Mutational analysis of a nanobody against a pectinesterase inhibitor domain

The target was a pectinesterase inhibitor domain-containing protein from Paniceae.

Target sequence: MAPWEGQGRGSAPPIAGAAAPPCVMQKLAIIAVDLLTANATSTSTQIGNQLKKEDNIGGPMRWCLQACQALYGSMLQMQPRCSDLVKDFRYGEAKSCLGQAAREAEQCEAEFVRRRVASPLTVEDGCAFKLAKLASALLQHAGD

Starting nanobody, numbered sequentially: EVQLVESGGGLVQAGGSLRLSCVASGITSDGLNMAWYRQPPGNERDWVATIVEGVIEYADSVKGRFTVSRDNAKNTLYLQMNSLEPEDTATYYCWDLLRKIWGQGTLVTVSS

Co-folded model of the target and the binder:
Amino acid sequence: MAPWEGQGRGSAPPIAGAAAPPCVMQKLAIIAVDLLTANATSTSTQIGNQLKKEDNIGGPMRWCLQACQALYGSMLQMQPRCSDLVKDFRYGEAKSCLGQAAREAEQCEAEFVRRRVASPLTVEDGCAFKLAKLASALLQHAGD
Amino acid sequence: EVQLVESGGGLVQAGGSLRLSCVASGITSDGLNMAWYRQPPGNERDWVATIVEGVIEYADSVKGRFTVSRDNAKNTLYLQMNSLEPEDTATYYCWDLLRKIWGQGTLVTVSS
């Protein structure tokens, strides 16, 4: 489990009759998706820079960074479609797309845990996971 | 364990102001992504405002009168309510979008 998971467990029942207008929640979800894309872009650049540094050393850090490079690459390839799905009110598909992004952030962090290497990306992975989950939560409120 | 505690409610005359607080405990200070809801007596909870990554949206009925702000150092979300009307009478709740938890609520009564 990633270090930022497992927080908060509500005991209150689901919101009955409490709804924001769908266009407001869609707007906020689009913003969260755009922030996810910006975070993933920055993180991918950081990974690339760190891999150039690691090319002459090798070892478990390089393997973890290479795995994360692939995961963030996959995440970034899907971001335009995730954004389009939100804009087109296809919230079920959008939530599936965002769920994949959240899992990819978790998988990147898990590579470091598996190899017992201190992750240099914990903040970035946490941010990506948070933003994907926020976007998904906002779509749930939009009434999909 | 995460808890949300609202405070600042009370009795106020129409045209008056109140500031509500929502203190989040057990949360790291990595930003507040939260909403304010209110439940008028005998009615369902209504959305009031949402803050996501610093972007704030308001219900039309409160826009221009209510202001959301946050203090990340104190893990506190505020709702400044100005120009209060009797229709604003409700129990006000904060809700954490990520953790999906509600506070206990704080009662606001606006008398004519």

All structures were modelled, so every effect on binding described here is a prediction rather than a measurement.

(1) The first mutant carried E57D in CDR2, where Glu57 lay against the target's Val24, Lys27 and Leu28 and formed a salt bridge with Lys27. For binding, E57D was predicted to be severely detrimental. The mutant could not be placed reliably on the target. Aspartate retains the charge but is one methylene shorter, so reach probably mattered. The starting nanobody remained the template, meaning the best design so far.

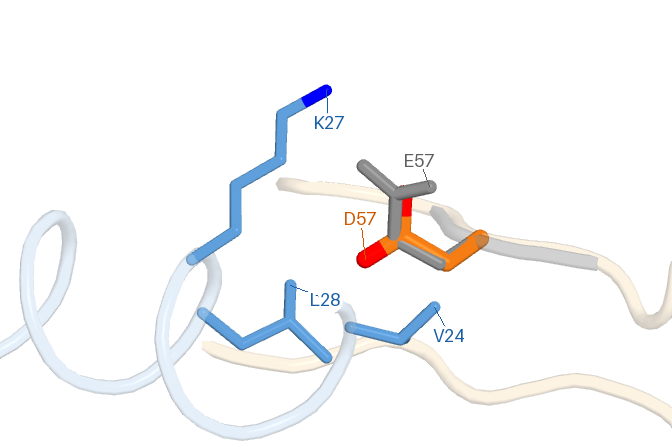
E57D laid onto the template's pose, with the old side chain gray, the new one orange, and target Val24, Lys27 and Leu28 blue. Each close-up shows one of several predicted models, with close polar atoms joined by dashes; a bond that most other predictions lack is treated as absent in the text.

(2) V55I/L97F altered CDR2 Val55, which touched target Leu28 and Ile31, and CDR3 Leu97, which touched Leu134 and Leu138. This mutant was predicted to bind more strongly and became the template. Ile55 kept the same partners, while Phe97 met target Met25, Leu138 and His141; binder Glu57 lost its contact with Leu28. Larger nonpolar side chains plausibly fitted this helical surface more closely, although neither mutation was tested alone.

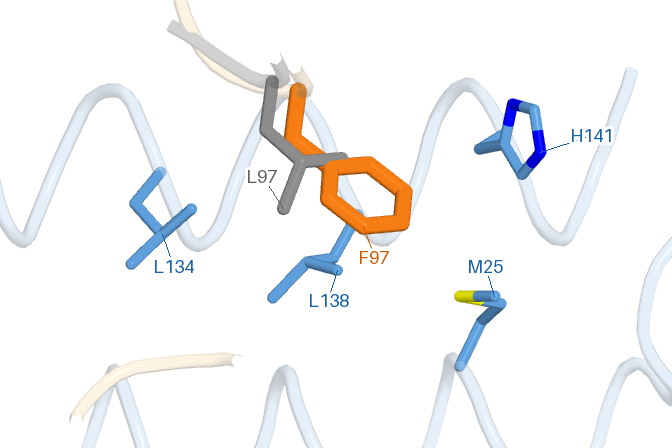
L97F with target Met25, Leu134, Leu138 and His141.

(3) K100Q replaced a CDR3 lysine that only grazed target Ser11 and Ala137. In silico, affinity was on par with the template, which was retained. Gln100 still brushed Ala137, and the charge at this peripheral position appeared dispensable.

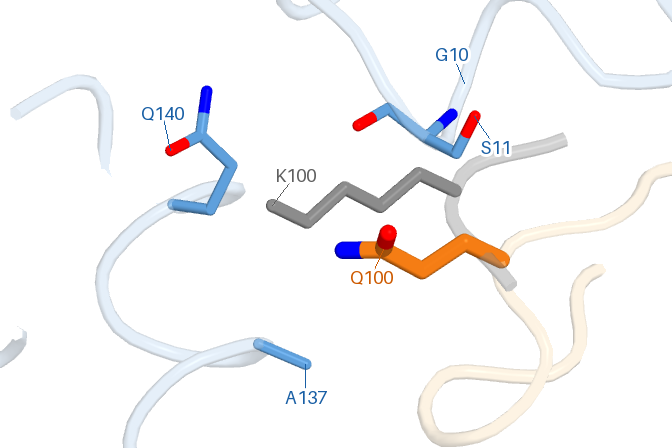
K100Q with target Gly10, Ser11, Ala137 and Gln140.

(4) F97Y added a hydroxyl to the ring resting against target Met25, Leu138 and His141. The predicted effect on binding was highly unfavorable, and no dependable pose emerged. The largely nonpolar site may have lacked either room or a hydrogen-bond partner for the hydroxyl.

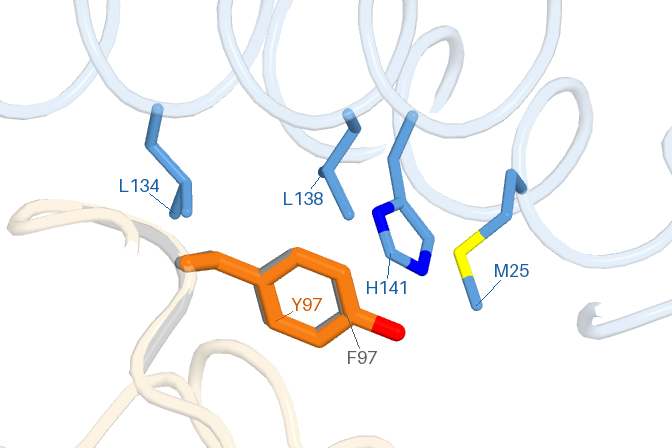
F97Y laid onto the template's pose, with target Met25, Leu134, Leu138 and His141.

(5) W95Y exchanged the CDR3 tryptophan that contacted target His141. This mutant was expected to bind far more weakly than the template. The nanobody shifted, Tyr95 met target Pro80, and framework Tyr37 lost its hydrogen bond to His141. In this template, the larger indole may have helped maintain the binding orientation.

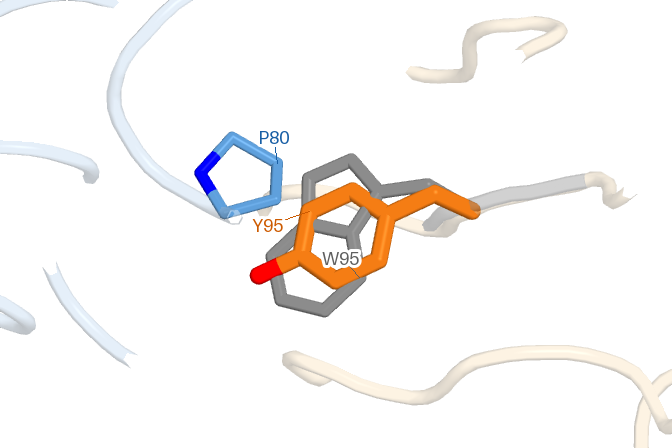
W95Y near target Pro80, with the template laid onto the new pose.

(6) I101L changed a CDR3 residue in marginal contact with target Ser11. Computed affinity roughly matched that of the template, and Ile101 was kept. The pose moved and Leu101 found no consistent partner, suggesting that little depended on side-chain branching here.

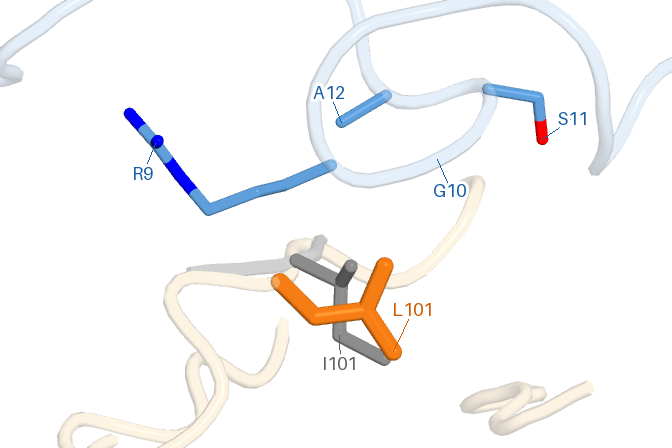
I101L with target Arg9, Gly10, Ser11 and Ala12.

(7) R99S/K100R altered two CDR3 residues: Arg99 lightly touched target Gln7, and Lys100 skimmed Ser11 and Ala137. The pair was predicted to be very damaging to binding. Neither new residue held a steady contact, the pose shifted, and framework Trp102 lost contact with target Ile15. The faint original contacts did not explain so large an effect.

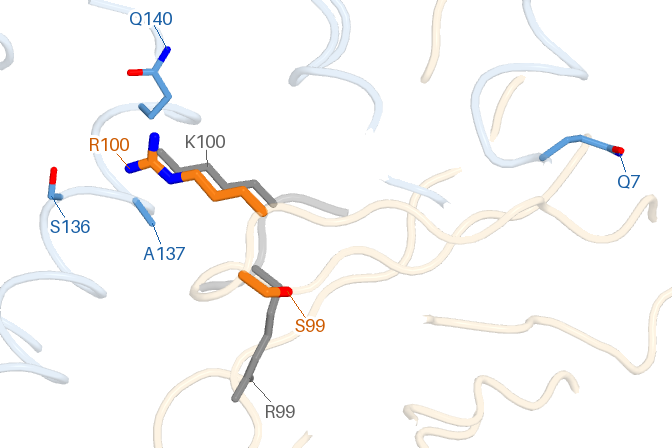
R99S/K100R with target Gln7, Ser136, Ala137 and Gln140.

(8) L98M replaced the CDR3 leucine seated against target Lys130, Lys133 and Leu134. As modelled, this mutant bound more weakly than the template. Met98 retained Lys133 and Leu134 but lost Lys130. Branched leucine probably covered the aliphatic stems of both lysines better than flexible methionine did.

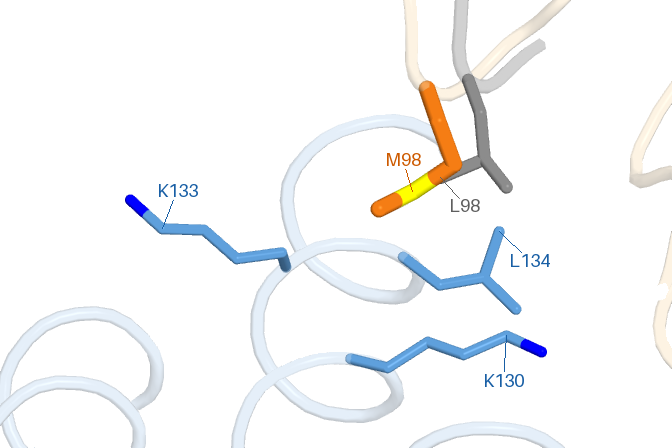
L98M with target Lys130, Lys133 and Leu134.

(9) E53R/L98E changed the same leucine together with CDR2 Glu53, which lay against target Leu35, Leu131 and Leu134 and formed a salt bridge with Lys130. Predicted affinity fell steeply relative to the template, and the binding mode became uncertain. Arg53 would face a like charge, and Glu98 would bring a carboxylate against Leu134; either could have been responsible.

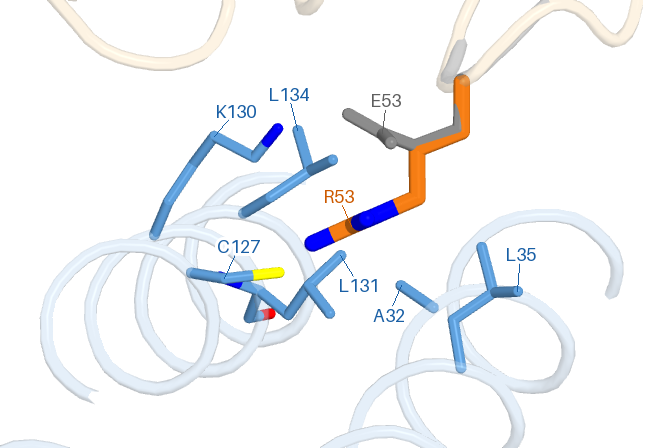
E53R laid onto the template's pose, with target Leu35, Lys130, Leu131 and Leu134.

(10) N33T/F97L altered CDR1 Asn33, which touched target Leu134, and removed the ring contacting Met25, Leu138 and His141. The combination was strongly detrimental to predicted binding and gave no reliable complex. Because the starting nanobody had accommodated Leu97, the β-branched Thr33 may have added to the cost of losing the ring.

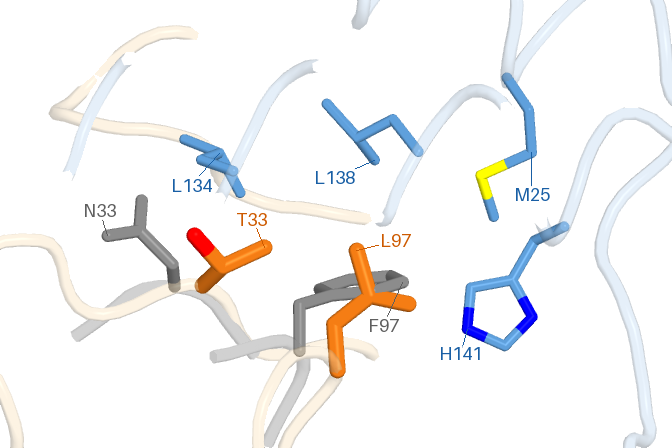
N33T/F97L with target Met25, Leu134, Leu138 and His141.

(11) T28N/L98E changed CDR1 Thr28, which had no stable target contact, and Leu98, the partner of target Lys130, Lys133 and Leu134. This mutant was predicted to bind much more weakly than the template, and its pose was unresolved. Both mutants containing Glu98 thus fared poorly, suggesting a need for nonpolar packing despite the nearby lysines, although L98E was never isolated.

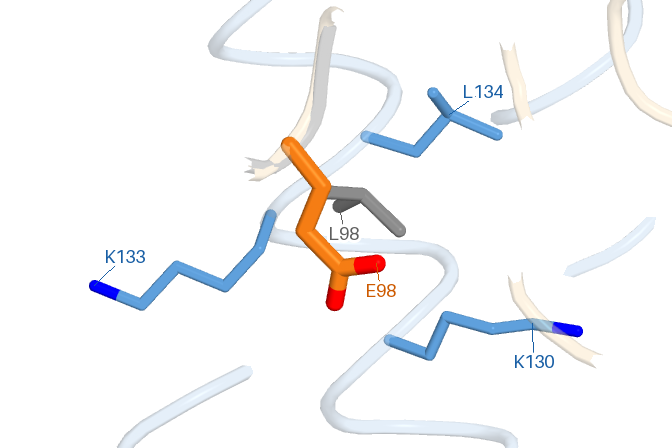
L98E laid onto the template's pose, with target Lys130, Lys133 and Leu134.

(12) T50I replaced a CDR2 threonine that rested on target Leu28. In silico, affinity improved, and this mutant became the template. Ile50 still contacted Leu28, and binder Glu57 regained that contact, while binder Val52 lost target Leu134. Exchanging a hydroxyl for an ethyl group probably gave Leu28 a more compatible neighbor while preserving β-branching.

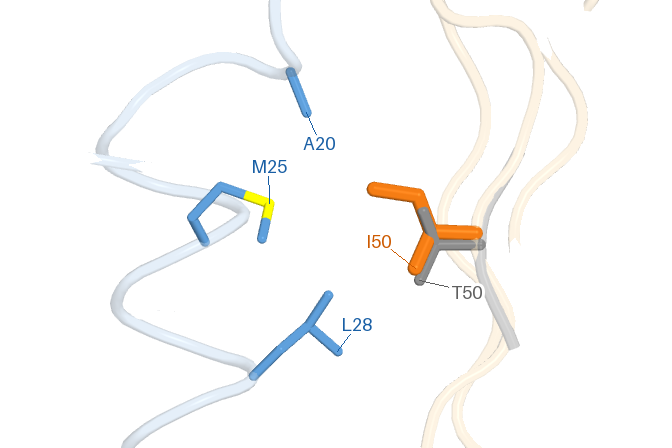
T50I with target Ala20, Met25 and Leu28.

(13) I55A/W95Y altered Ile55, which contacted target Leu28 and Ile31, and Trp95, which now only brushed Pro13 and His141. The pair was predicted to be neutral for binding and was not carried forward. Ala55 scarcely reached its partners, whereas Tyr95 lay against target Ile15 and His141 and hydrogen-bonded to the latter. Binder Tyr37 lost its own bond to His141, and binder Glu1 met target Arg9. The new contacts may have offset the losses, and the contrast with W95Y in the earlier template suggested that tyrosine's effect depended on the surrounding sequence.

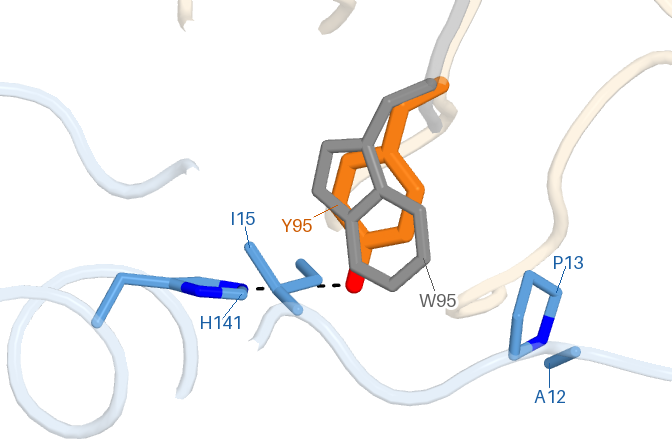
W95Y with target Ala12, Pro13, Ile15 and His141.

(14) E53Y replaced the glutamate that paired with target Lys130 and touched Leu35, Leu131 and Leu134. Modelled binding was far weaker than the template's. Tyr53 kept the leucine contacts, but the salt bridge disappeared and binder Arg99 came close to the similarly charged Lys130. Packing alone evidently could not substitute for the negative charge.

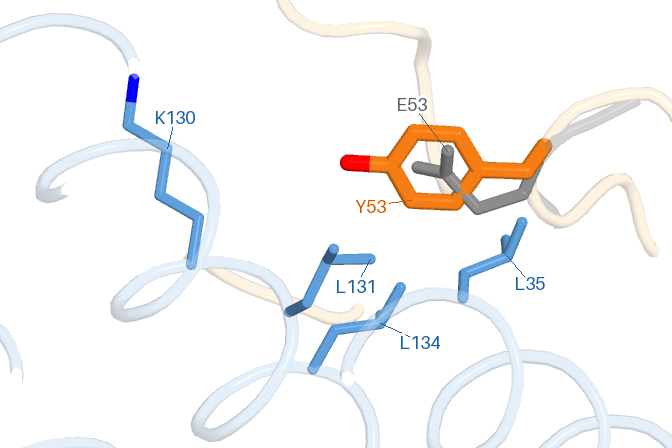
E53Y with target Leu35, Lys130, Leu131 and Leu134.

(15) N33I/F97I replaced Asn33, beside target Leu134, and Phe97, beside Met25, Leu138 and His141. Computed affinity declined sharply relative to the template, and no credible pose was found. As with N33T/F97L, β-branching at position 33, loss of the aromatic ring, or both may have spoiled the fit.

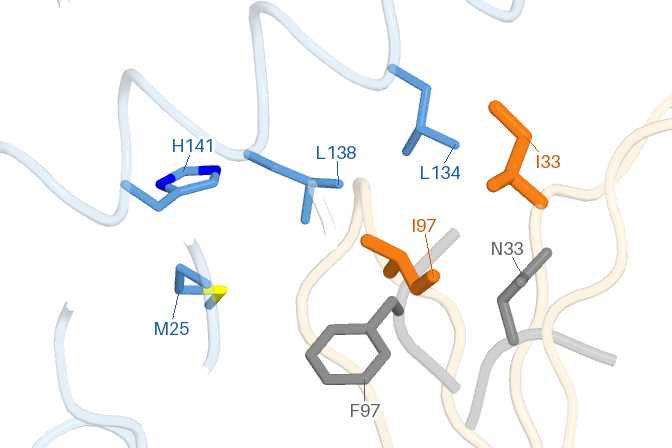
N33I/F97I with target Met25, Leu134, Leu138 and His141.

The best design overall was mutant 12, which carried T50I/V55I/L97F. Its interface was modelled with confidence, and it was predicted to bind far better than the starting nanobody.

Final sequence: EVQLVESGGGLVQAGGSLRLSCVASGITSDGLNMAWYRQPPGNERDWVAIIVEGIIEYADSVKGRFTVSRDNAKNTLYLQMNSLEPEDTATYYCWDFLRKIWGQGTLVTVSS

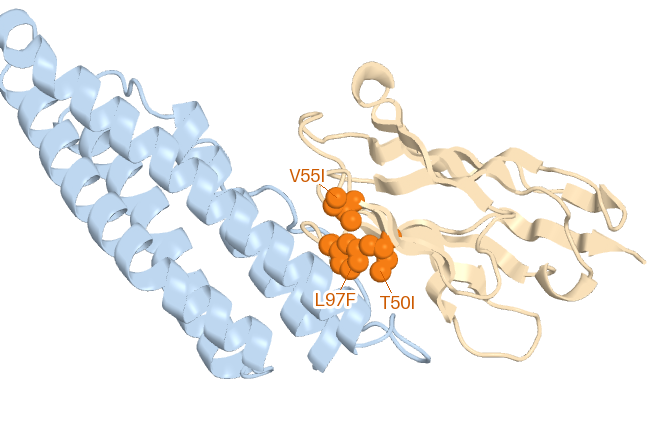
The final complex, with the target pale blue, the binder pale orange and the T50I/V55I/L97F side chains as orange spheres.

Taken together, the predictions favored a binder that covered the target's nonpolar helical surface and paired with its flanking lysines. Binder Ile50, Val52 and Ile55 supplied aliphatic packing around target Leu28, Phe97 set a nonpolar ring against Met25, Leu138 and His141, and Leu98 covered Lys130, Lys133 and Leu134. Glutamate was preferred at binder positions 53 and 57, opposite Lys130 and Lys27 respectively. Positions 100 and 101 each tolerated a single mutation, whereas position 95 appeared sensitive to context. The predictions disfavored shortening Glu57, removing the charge of Glu53, adding a hydroxyl to Phe97 and replacing Leu98. They also suggested retaining Asn33 and Arg99, although both were changed only in double mutants.